# Editing a minibinder against a C-deglycosylation enzyme beta subunit

The target was the beta subunit of a C-deglycosylation enzyme from Intrasporangiaceae.

Target sequence: MGWELREDALGAAPRGFSLRVGLPWMRSLPLSCVLQLAVTIDGRRLSDTDLRVRLHGLERSLTELAASTEWWFVQDRLVVTGPLDVCHGREHEVEVSMQLLLPYLSAGPGQAAVLPFQLRRRLRLGDSTHPGTFRDVS

Starting binder: SSETERKYDAIDEWKYWLDKNVDKVTVKSKAPWNKFRSLLKDAGFSKKEIKEIVKMNKMMLALLQ

Predicted complex (target, then binder):
């Protein structure tokens, strides 16, 4: 529905982009349950070896997710970074895909369910560090 | 800061509340789903959109129970 990629999700990083991603499930999950995470920007899929994932101050590669003891809580945003420059003031087509292993759901005897998720949104790299919260709230 | 962001804020507020209260809600509960409908309405979702969003969230909750 787009809430996983908020208006301010796309940012610049020292060597490319940063992308804040919300959990696309209704309950918190271990990071080890995040499978096949992939990011595509403007039709260019980032190599799995180029992606870094940060949560609660700890940064790791995609291959390190399986051993993580961290939990991705529903209020958390997972920070994905990669070496692709993004332009200020320009919209980018951002796609994030992943599979989530849901250990409390059965796909059959002795099998946990694995569900695919696709998150797609056109995002603008803003001109400030403000989170986009200067709206008039009545 | 757009209408779209207000709509996503409403969905997030429900999701945060539900994560802390999942053991107190079923598909047939009344008060929690009415609260969700009100959040969606106040955020600017149409009646049709609210119906579909609530239906989808009830289906997902049923998978957990």
């Amino acid at each position: 529905m787009g809430w996983e990629l908020r208006e301010d999700a796309l940012g610049a990083a020292p060597r490319g982009f940063s992308l804040r991603v919300g959990l696309p499930w209704m309950r918190s999950l271990p990071l080890s349950c995040v499978l096949q995470l992939a990011v595509t920007i403007d039709g260019r899929r980032l190599s799995d070896t180029d992606l870094r994932v940060r949560l609660h101050g700890l940064e790791r590669s995609l291959t390190e997710l399986a051993a993580s003891t961290e939990w991705w809580f529903v209020q958390d945003r997972l920070v994905v970074t990669g070496p692709l420059d993004v332009c200020h003031g320009r919209e980018h087509e951002v796609e994030v895909s992943m599979q989530l292993l849901l250990p409390y759901l059965s796909a059959g005897p002795g099998q946990a369910a694995v569900l695919p998720f696709q998150l797609r949104r056109r995002l603008r790299l803003g001109d400030s560090t403000h989170p986009g919260t200067f709206r008039d709230v009545s | 800061s757009s209408e779209t962001e207000r709509k996503y804020d409403a969905i997030d507020e429900w999701k945060y509340w539900l994560d802390k209260n999942v053991d107190k809600v079923t598909v047939k509960s009344k008060a929690p789903w009415n609260k969700f409908r009100s959040l969606l309405k106040d955020a600017g979702f149409s009646k049709k959109e609210i119906k579909e969003i609530v239906k989808m969230n009830k289906m997902m909750l049923a998978l957990l129970q």

All structures and binding outcomes here were computed, and none was checked by experiment.

## Mutant 1: D19E

With D19E in place, the binder was predicted to bind about as well as before. In helix 1, Asp19 had formed a salt bridge with target Arg27, hydrogen-bonded to Ser28 and touched Val74. The longer glutamate rested against Arg27 and bonded to Ser28's side chain and backbone, apparently an even trade. The starting design remained the current lead.

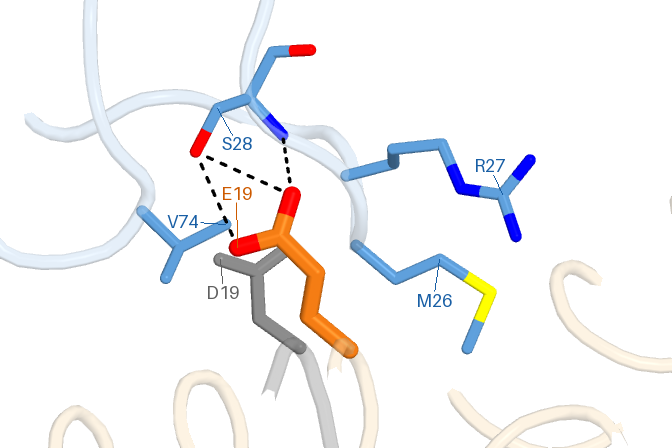
D19E near target Arg27, Ser28 and Val74, with the old side chain gray, the new one orange and target residues blue. Only one of the repeated predictions is pictured each time, with dashes for its possible hydrogen bonds; a bond that most other predictions lack is treated as absent in the text.

## Mutant 2: Y8E

Y8E appeared to improve predicted binding greatly and became the current lead. Tyr8, in helix 1, had lain against target Gly2, Trp3 and Arg6. Glutamate still touched the latter two, formed salt bridges with Arg6 and Arg121, and hydrogen-bonded to the backbone of target Glu7. Pairing with both arginines probably outweighed Glu7's nearby negative charge and the loss of binder Glu5's bridge to Arg6.

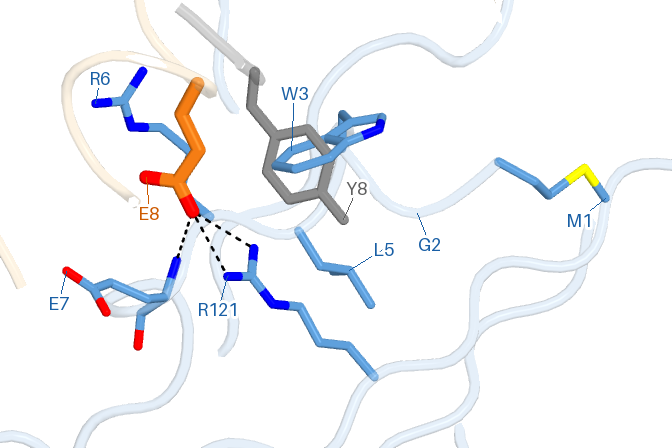
Y8E beside target Trp3, Arg6, Glu7 and Arg121.

## Mutant 3: E8F+D19S

Applied to this binder, E8F+D19S was predicted to be highly detrimental and was dropped. No reliable bound arrangement emerged. Phenylalanine could not reproduce Glu8's salt bridges, a likely cost, but replacing Asp19, which by then only touched target Val74, may also have contributed.

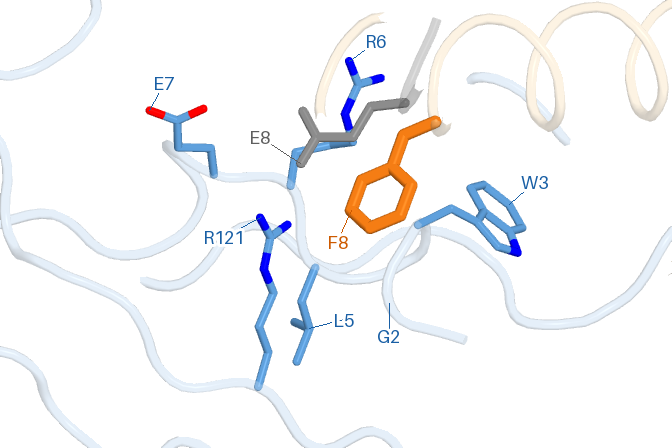
E8F with target Trp3, Arg6, Glu7 and Arg121.

## Mutant 4: T4K

T4K amounted to a downgrade in predicted binding and was not kept. Like Thr4, the lysine touched target Glu7, but it also brought a positive charge near Arg121, plausibly causing repulsion. Binder Ser1 lost its backbone hydrogen bond to Glu7 as well.

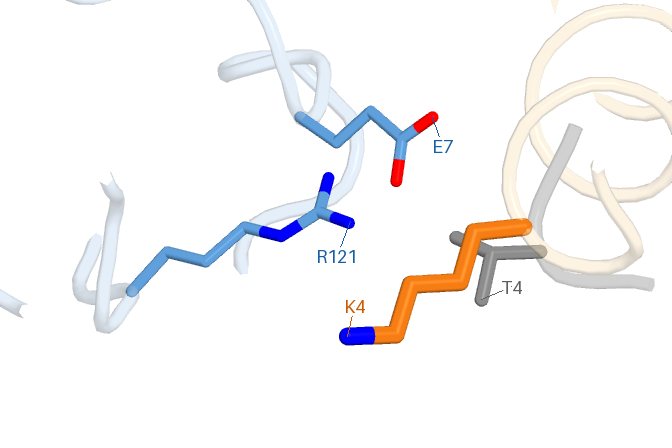
T4K near target Glu7 and Arg121.

## Mutant 5: E8W

With E8W in place, modelled binding was far worse, and the lead stood. The binder could not be placed with confidence. Tryptophan removed the charge that paired with target Arg6 and Arg121. The uncharged starting tyrosine had still allowed a modelled complex, so ring shape or polarity may also have mattered.

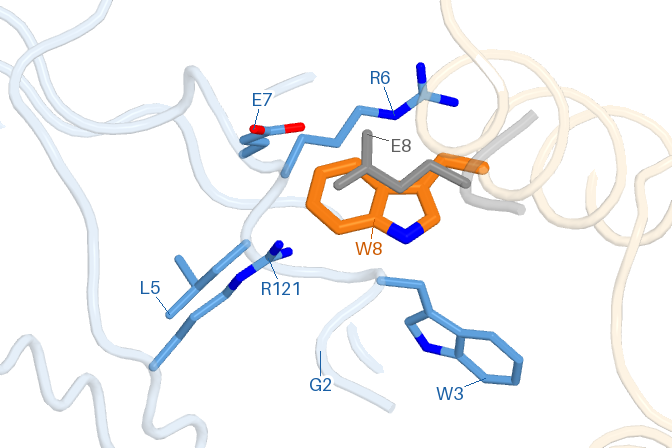
E8W amid target Trp3, Arg6, Glu7 and Arg121.

## Mutant 6: L64N

L64N appeared to have little effect on predicted binding and was not adopted. Near the end of helix 3, Leu64 had touched target Trp25, Met26, Arg27 and Tyr104, whereas the smaller, polar asparagine reached only Trp25. Leucine's broad hydrophobic contact therefore seemed dispensable, though a new hydrogen bond from binder Thr4 to target Glu7 may have compensated.

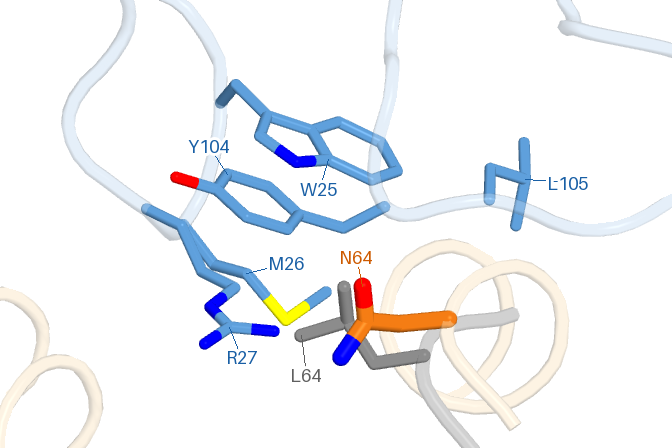
L64N by target Trp25, Met26, Arg27 and Tyr104.

## Mutant 7: N57L

N57L was predicted to be detrimental to binding and was set aside. Asparagine and leucine alike only grazed target Met26 from helix 3. Elsewhere, binder Thr4 gained a hydrogen bond to target Glu7, and Asp19 a salt bridge with Arg27, so the contacts did not explain the decline.

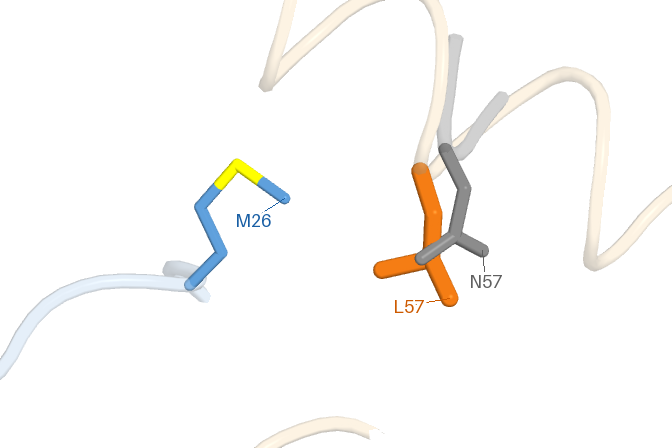
N57L next to target Met26.

## Mutant 8: V22I+L64Q

V22I+L64Q counted as an upgrade in predicted binding and became the current lead. Val22 had made no consistent contact in the preceding lead, while the larger isoleucine reached target Met26 and Arg27. Gln64 gave up Tyr104 but kept leucine's contacts with Trp25, Met26 and Arg27, and its amide hydrogen-bonded to Arg27. Either edit, or both, could have produced the gain.

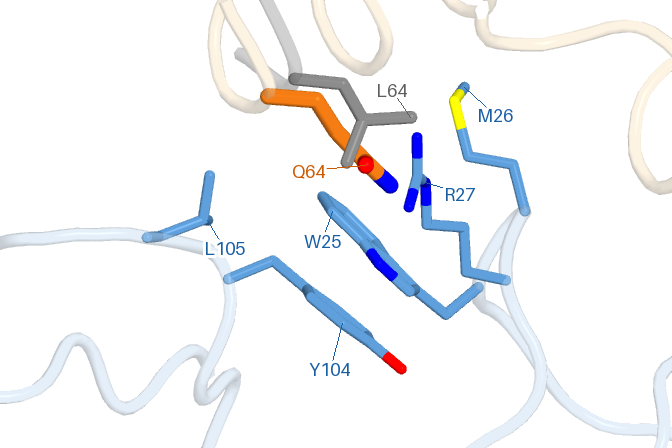
L64Q with target Trp25, Met26, Arg27 and Tyr104.

## Mutant 9: L63G

With L63G in place, the binder was expected to bind less well, so leucine stayed. Leu63 had nestled against target Trp25 and Leu105; glycine scarcely reached Leu105, and neighboring Gln64 lost its hold on Arg27. Lost hydrophobic packing and glycine's tendency to loosen helices probably outweighed a new salt bridge between binder Lys15 and target Glu4.

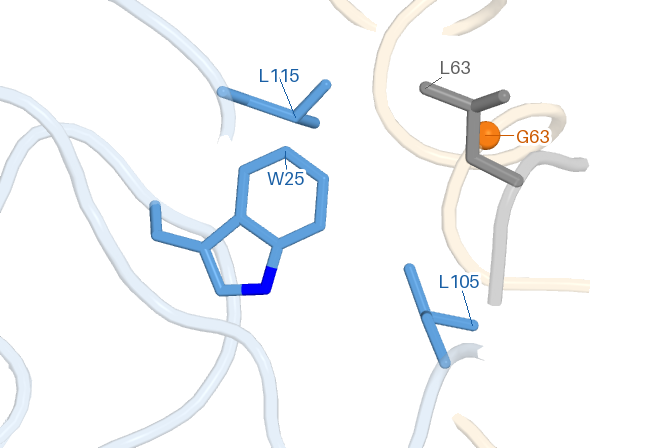
L63G facing target Trp25 and Leu105.

## Mutant 10: Y16W+Q64R

Y16W+Q64R appeared to impair predicted binding severely and was discarded. Trp16 kept tyrosine's contacts with target Val74 and Gln75 and added Ser138. Arg64 lost glutamine's packing and hydrogen bond and put a positive charge beside target Arg27, whose salt bridge with binder Asp23 disappeared. Repulsion was a plausible cause, although neither edit was tried alone.

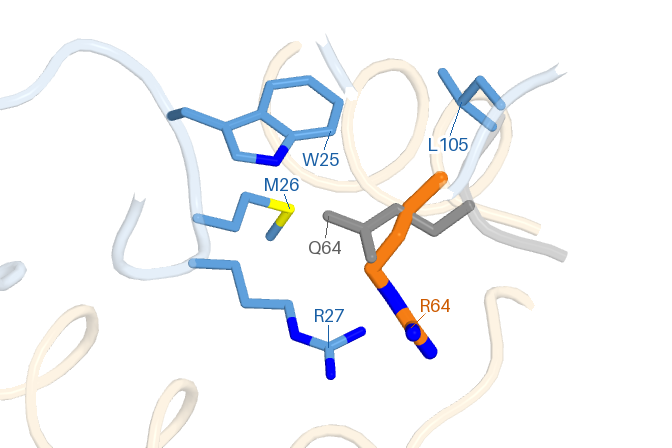
Q64R near target Trp25, Met26 and Arg27.

## Mutant 11: D9R+Q64N

Applied to the current lead, D9R+Q64N was predicted to be very damaging and was dropped. It gave no dependable complex. D9R reversed a charge that had paired with target Arg6, while Q64N shortened the side chain bonded to Arg27. Asn64 had been tolerated in an earlier design, making the charge reversal the likelier cause.

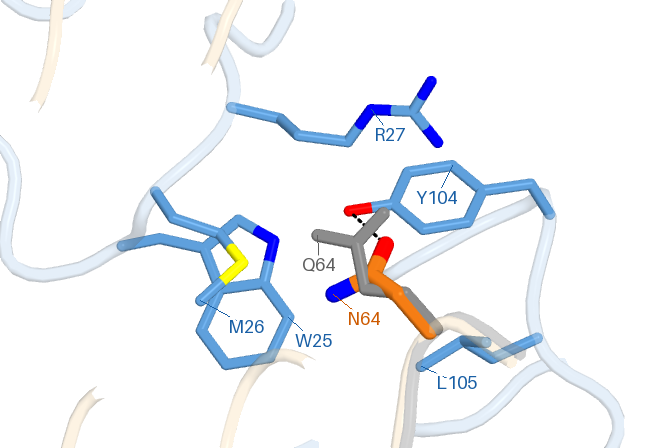
Q64N alongside target Trp25, Met26 and Arg27.

## Mutant 12: Y16A

Y16A was a step down in predicted binding and was not retained. Tyr16 had covered target Val74 and Gln75 from helix 1, but alanine touched only Gln75. The ring probably helped by burying the hydrophobic Val74.

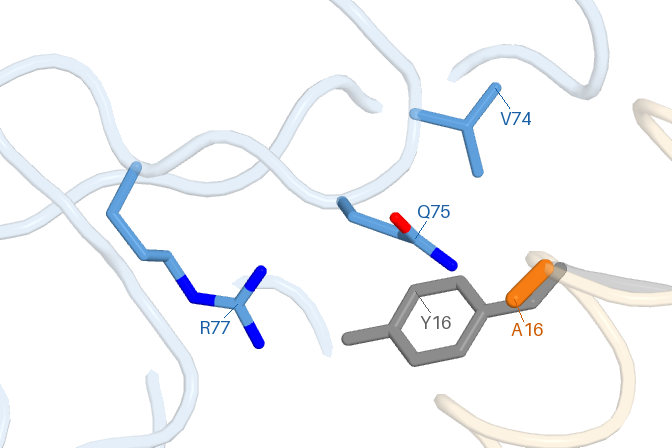
Y16A opposite target Val74, Gln75 and Arg77.

## Mutant 13: E8V+D9L

With E8V+D9L in place, predicted binding was much poorer, and the lead was unchanged. The binder's position became uncertain. Both acids had paired with target Arg6, and Glu8 also with Arg121. Hydrophobic replacements presumably suited this charged patch poorly, though their separate effects were unknown.

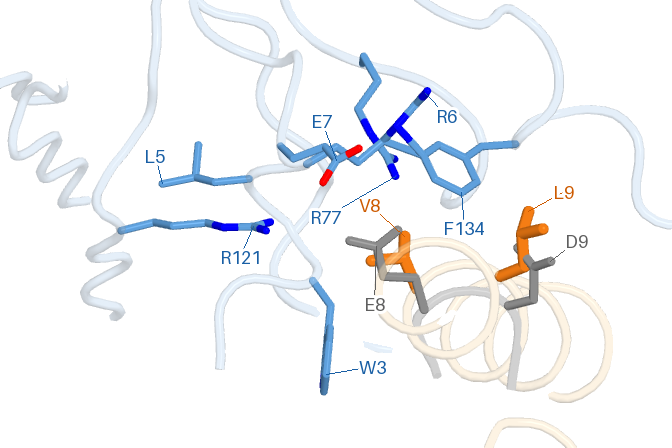
E8V+D9L near target Trp3, Arg6 and Arg121.

## Mutant 14: D12Y

D12Y appeared to weaken predicted binding sharply and was not carried forward. Asp12, in helix 1, had bridged target Arg6 and Arg77, and with tyrosine no trustworthy complex emerged. A bulky neutral ring could not balance those charges and may have crowded them.

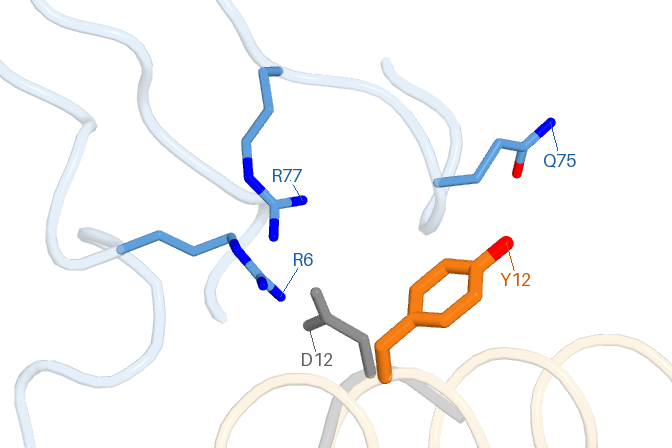
D12Y laid onto the earlier design's pose, with target Arg6, Gln75 and Arg77.

## Mutant 15: M56Y

Applied to this binder, M56Y was predicted to be beneficial and became the current lead. Met56, in helix 3, had made no persistent target contact. Tyrosine lay against target Met1, and binder Met60, one turn along, gained contact with Phe117. The added hydrophobic packing plausibly accounted for the improvement.

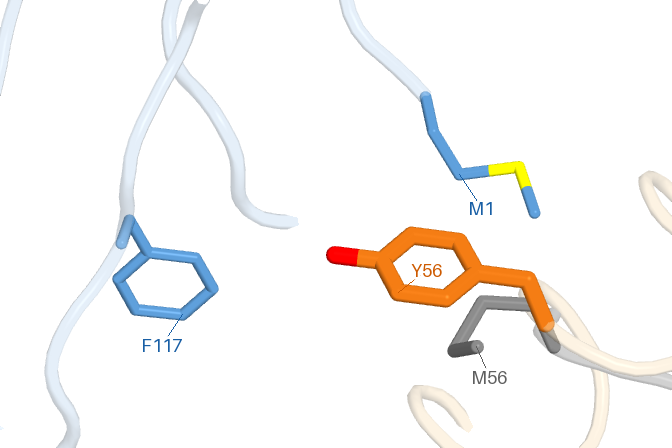
M56Y by target Met1 and Phe117.

## Mutant 16: D12Y

D12Y, now made alongside Tyr56, again meant a large downgrade in predicted binding and was dropped. Once more the binder could not be reliably positioned. The extra packing from helix 3 apparently could not replace Asp12's salt bridges with target Arg6 and Arg77.

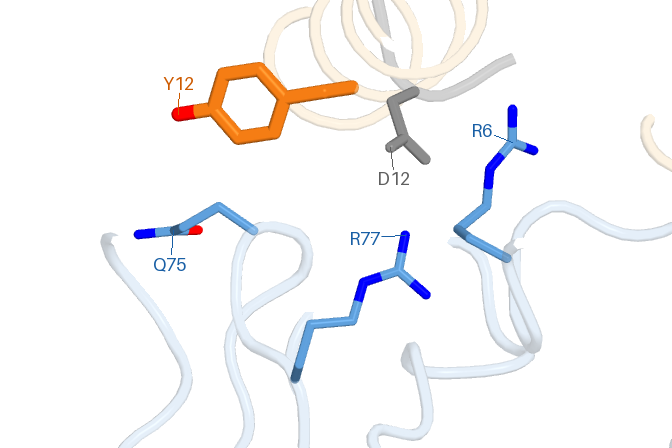
D12Y with target Arg6, Gln75 and Arg77.

## Mutant 17: D19E+D23S

With D19E+D23S in place, the binder was predicted to bind worse, so both aspartates stayed. Glu19 exchanged contact with target Val74 for packing against Arg27 and Ser28 and hydrogen bonds to Ser28. Ser23 lost aspartate's salt bridge with Arg27 and offered no stable substitute. That loss was the likelier cause, since D19E alone had been neutral, albeit in the starting design.

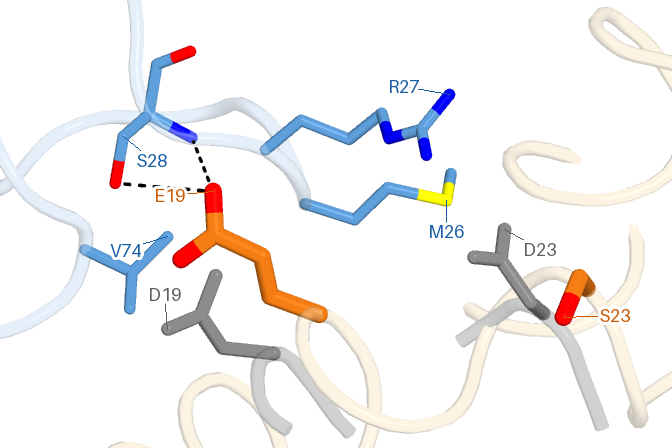
D19E+D23S near target Arg27, Ser28 and Val74.

## Mutant 18: D9N+I11D

D9N+I11D appeared to impair modelled binding heavily and was discarded. No convincing bound arrangement was found. Asn9 lacked the charge that had paired with target Arg6, and Asp11 put a charge where isoleucine had leaned on the ring of target Trp3. Either change could have been responsible.

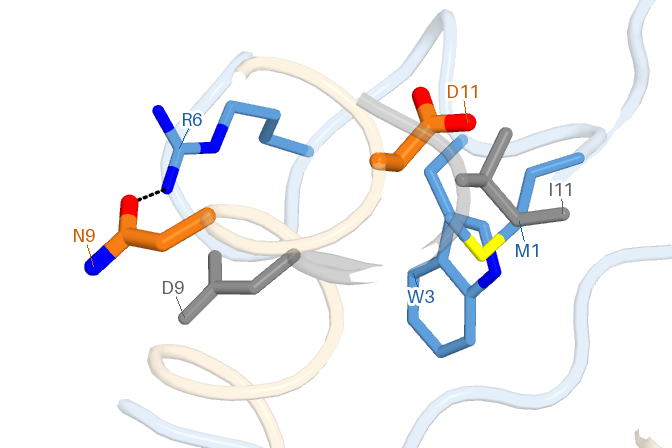
D9N+I11D beside target Met1, Trp3 and Arg6.

## Mutant 19: M60I

M60I was predicted to be detrimental and was not kept. Met60 had spanned target Trp25 and Phe117, whereas isoleucine touched Trp25 and Met26. The shorter, branched side chain lost Phe117, suggesting that methionine's flexible reach mattered more than hydrophobicity alone.

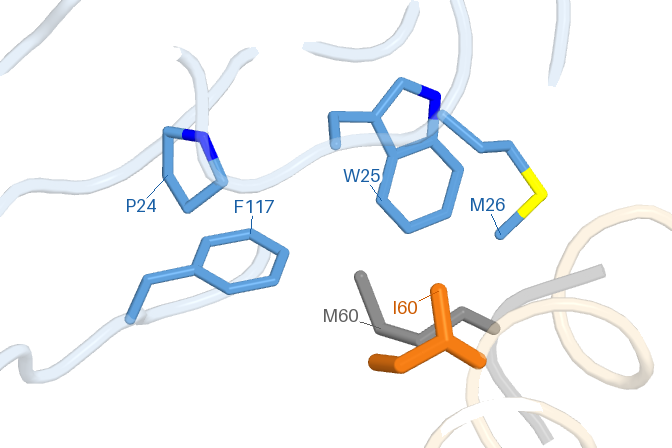
M60I among target Trp25, Met26 and Phe117.

## The best design

The best design carried Y8E+V22I+M56Y+L64Q. It was predicted to bind far better than the starting binder, with a confidently modelled interface.

Final sequence: SSETERKEDAIDEWKYWLDKNIDKVTVKSKAPWNKFRSLLKDAGFSKKEIKEIVKYNKMMLALQQ

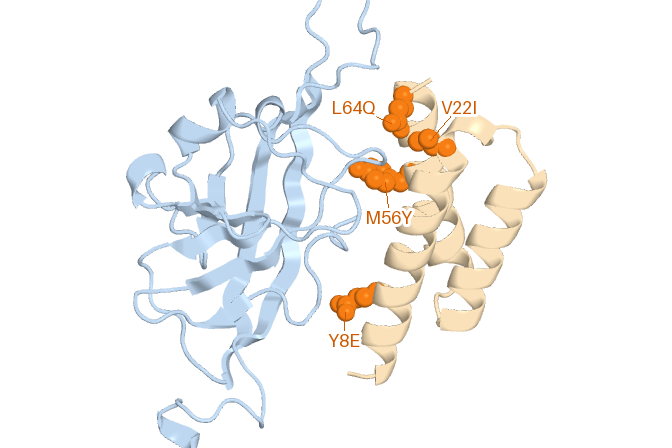
The whole final complex, with the target pale blue, the binder pale orange and side chains that differ from the start as orange spheres.

## What this target wants from a binder

The predictions favored acids on helix 1 facing the target's arginines. The clearest cases were binder Glu8, paired with Arg6 and Arg121, and Asp12, paired with Arg6 and Arg77. Asp9 against Arg6 and Asp23 against Arg27 also looked valuable, though they were changed only alongside other residues.

Around those charges, the predictions favored hydrophobic side chains with enough reach: binder Tyr16 on target Val74, Tyr56 on Met1, Met60 on Trp25 and Phe117, and Leu63 on Leu105. Binder Ile11 on Trp3 and Ile22 on Met26 and Arg27 fitted this pattern without being tested alone. Position 64 accepted leucine or a neutral amide, with glutamine favored in combination with Ile22, and position 19 tolerated either acid in the starting design.

The predictions argued against aromatic or hydrophobic replacements for Glu8 and Asp12, shortening the side chains at 16, 60 and 63, and leucine at 57. They also disfavored positive charges near the target's arginines, directly at binder position 4 and, in paired edits, at 9 and 64.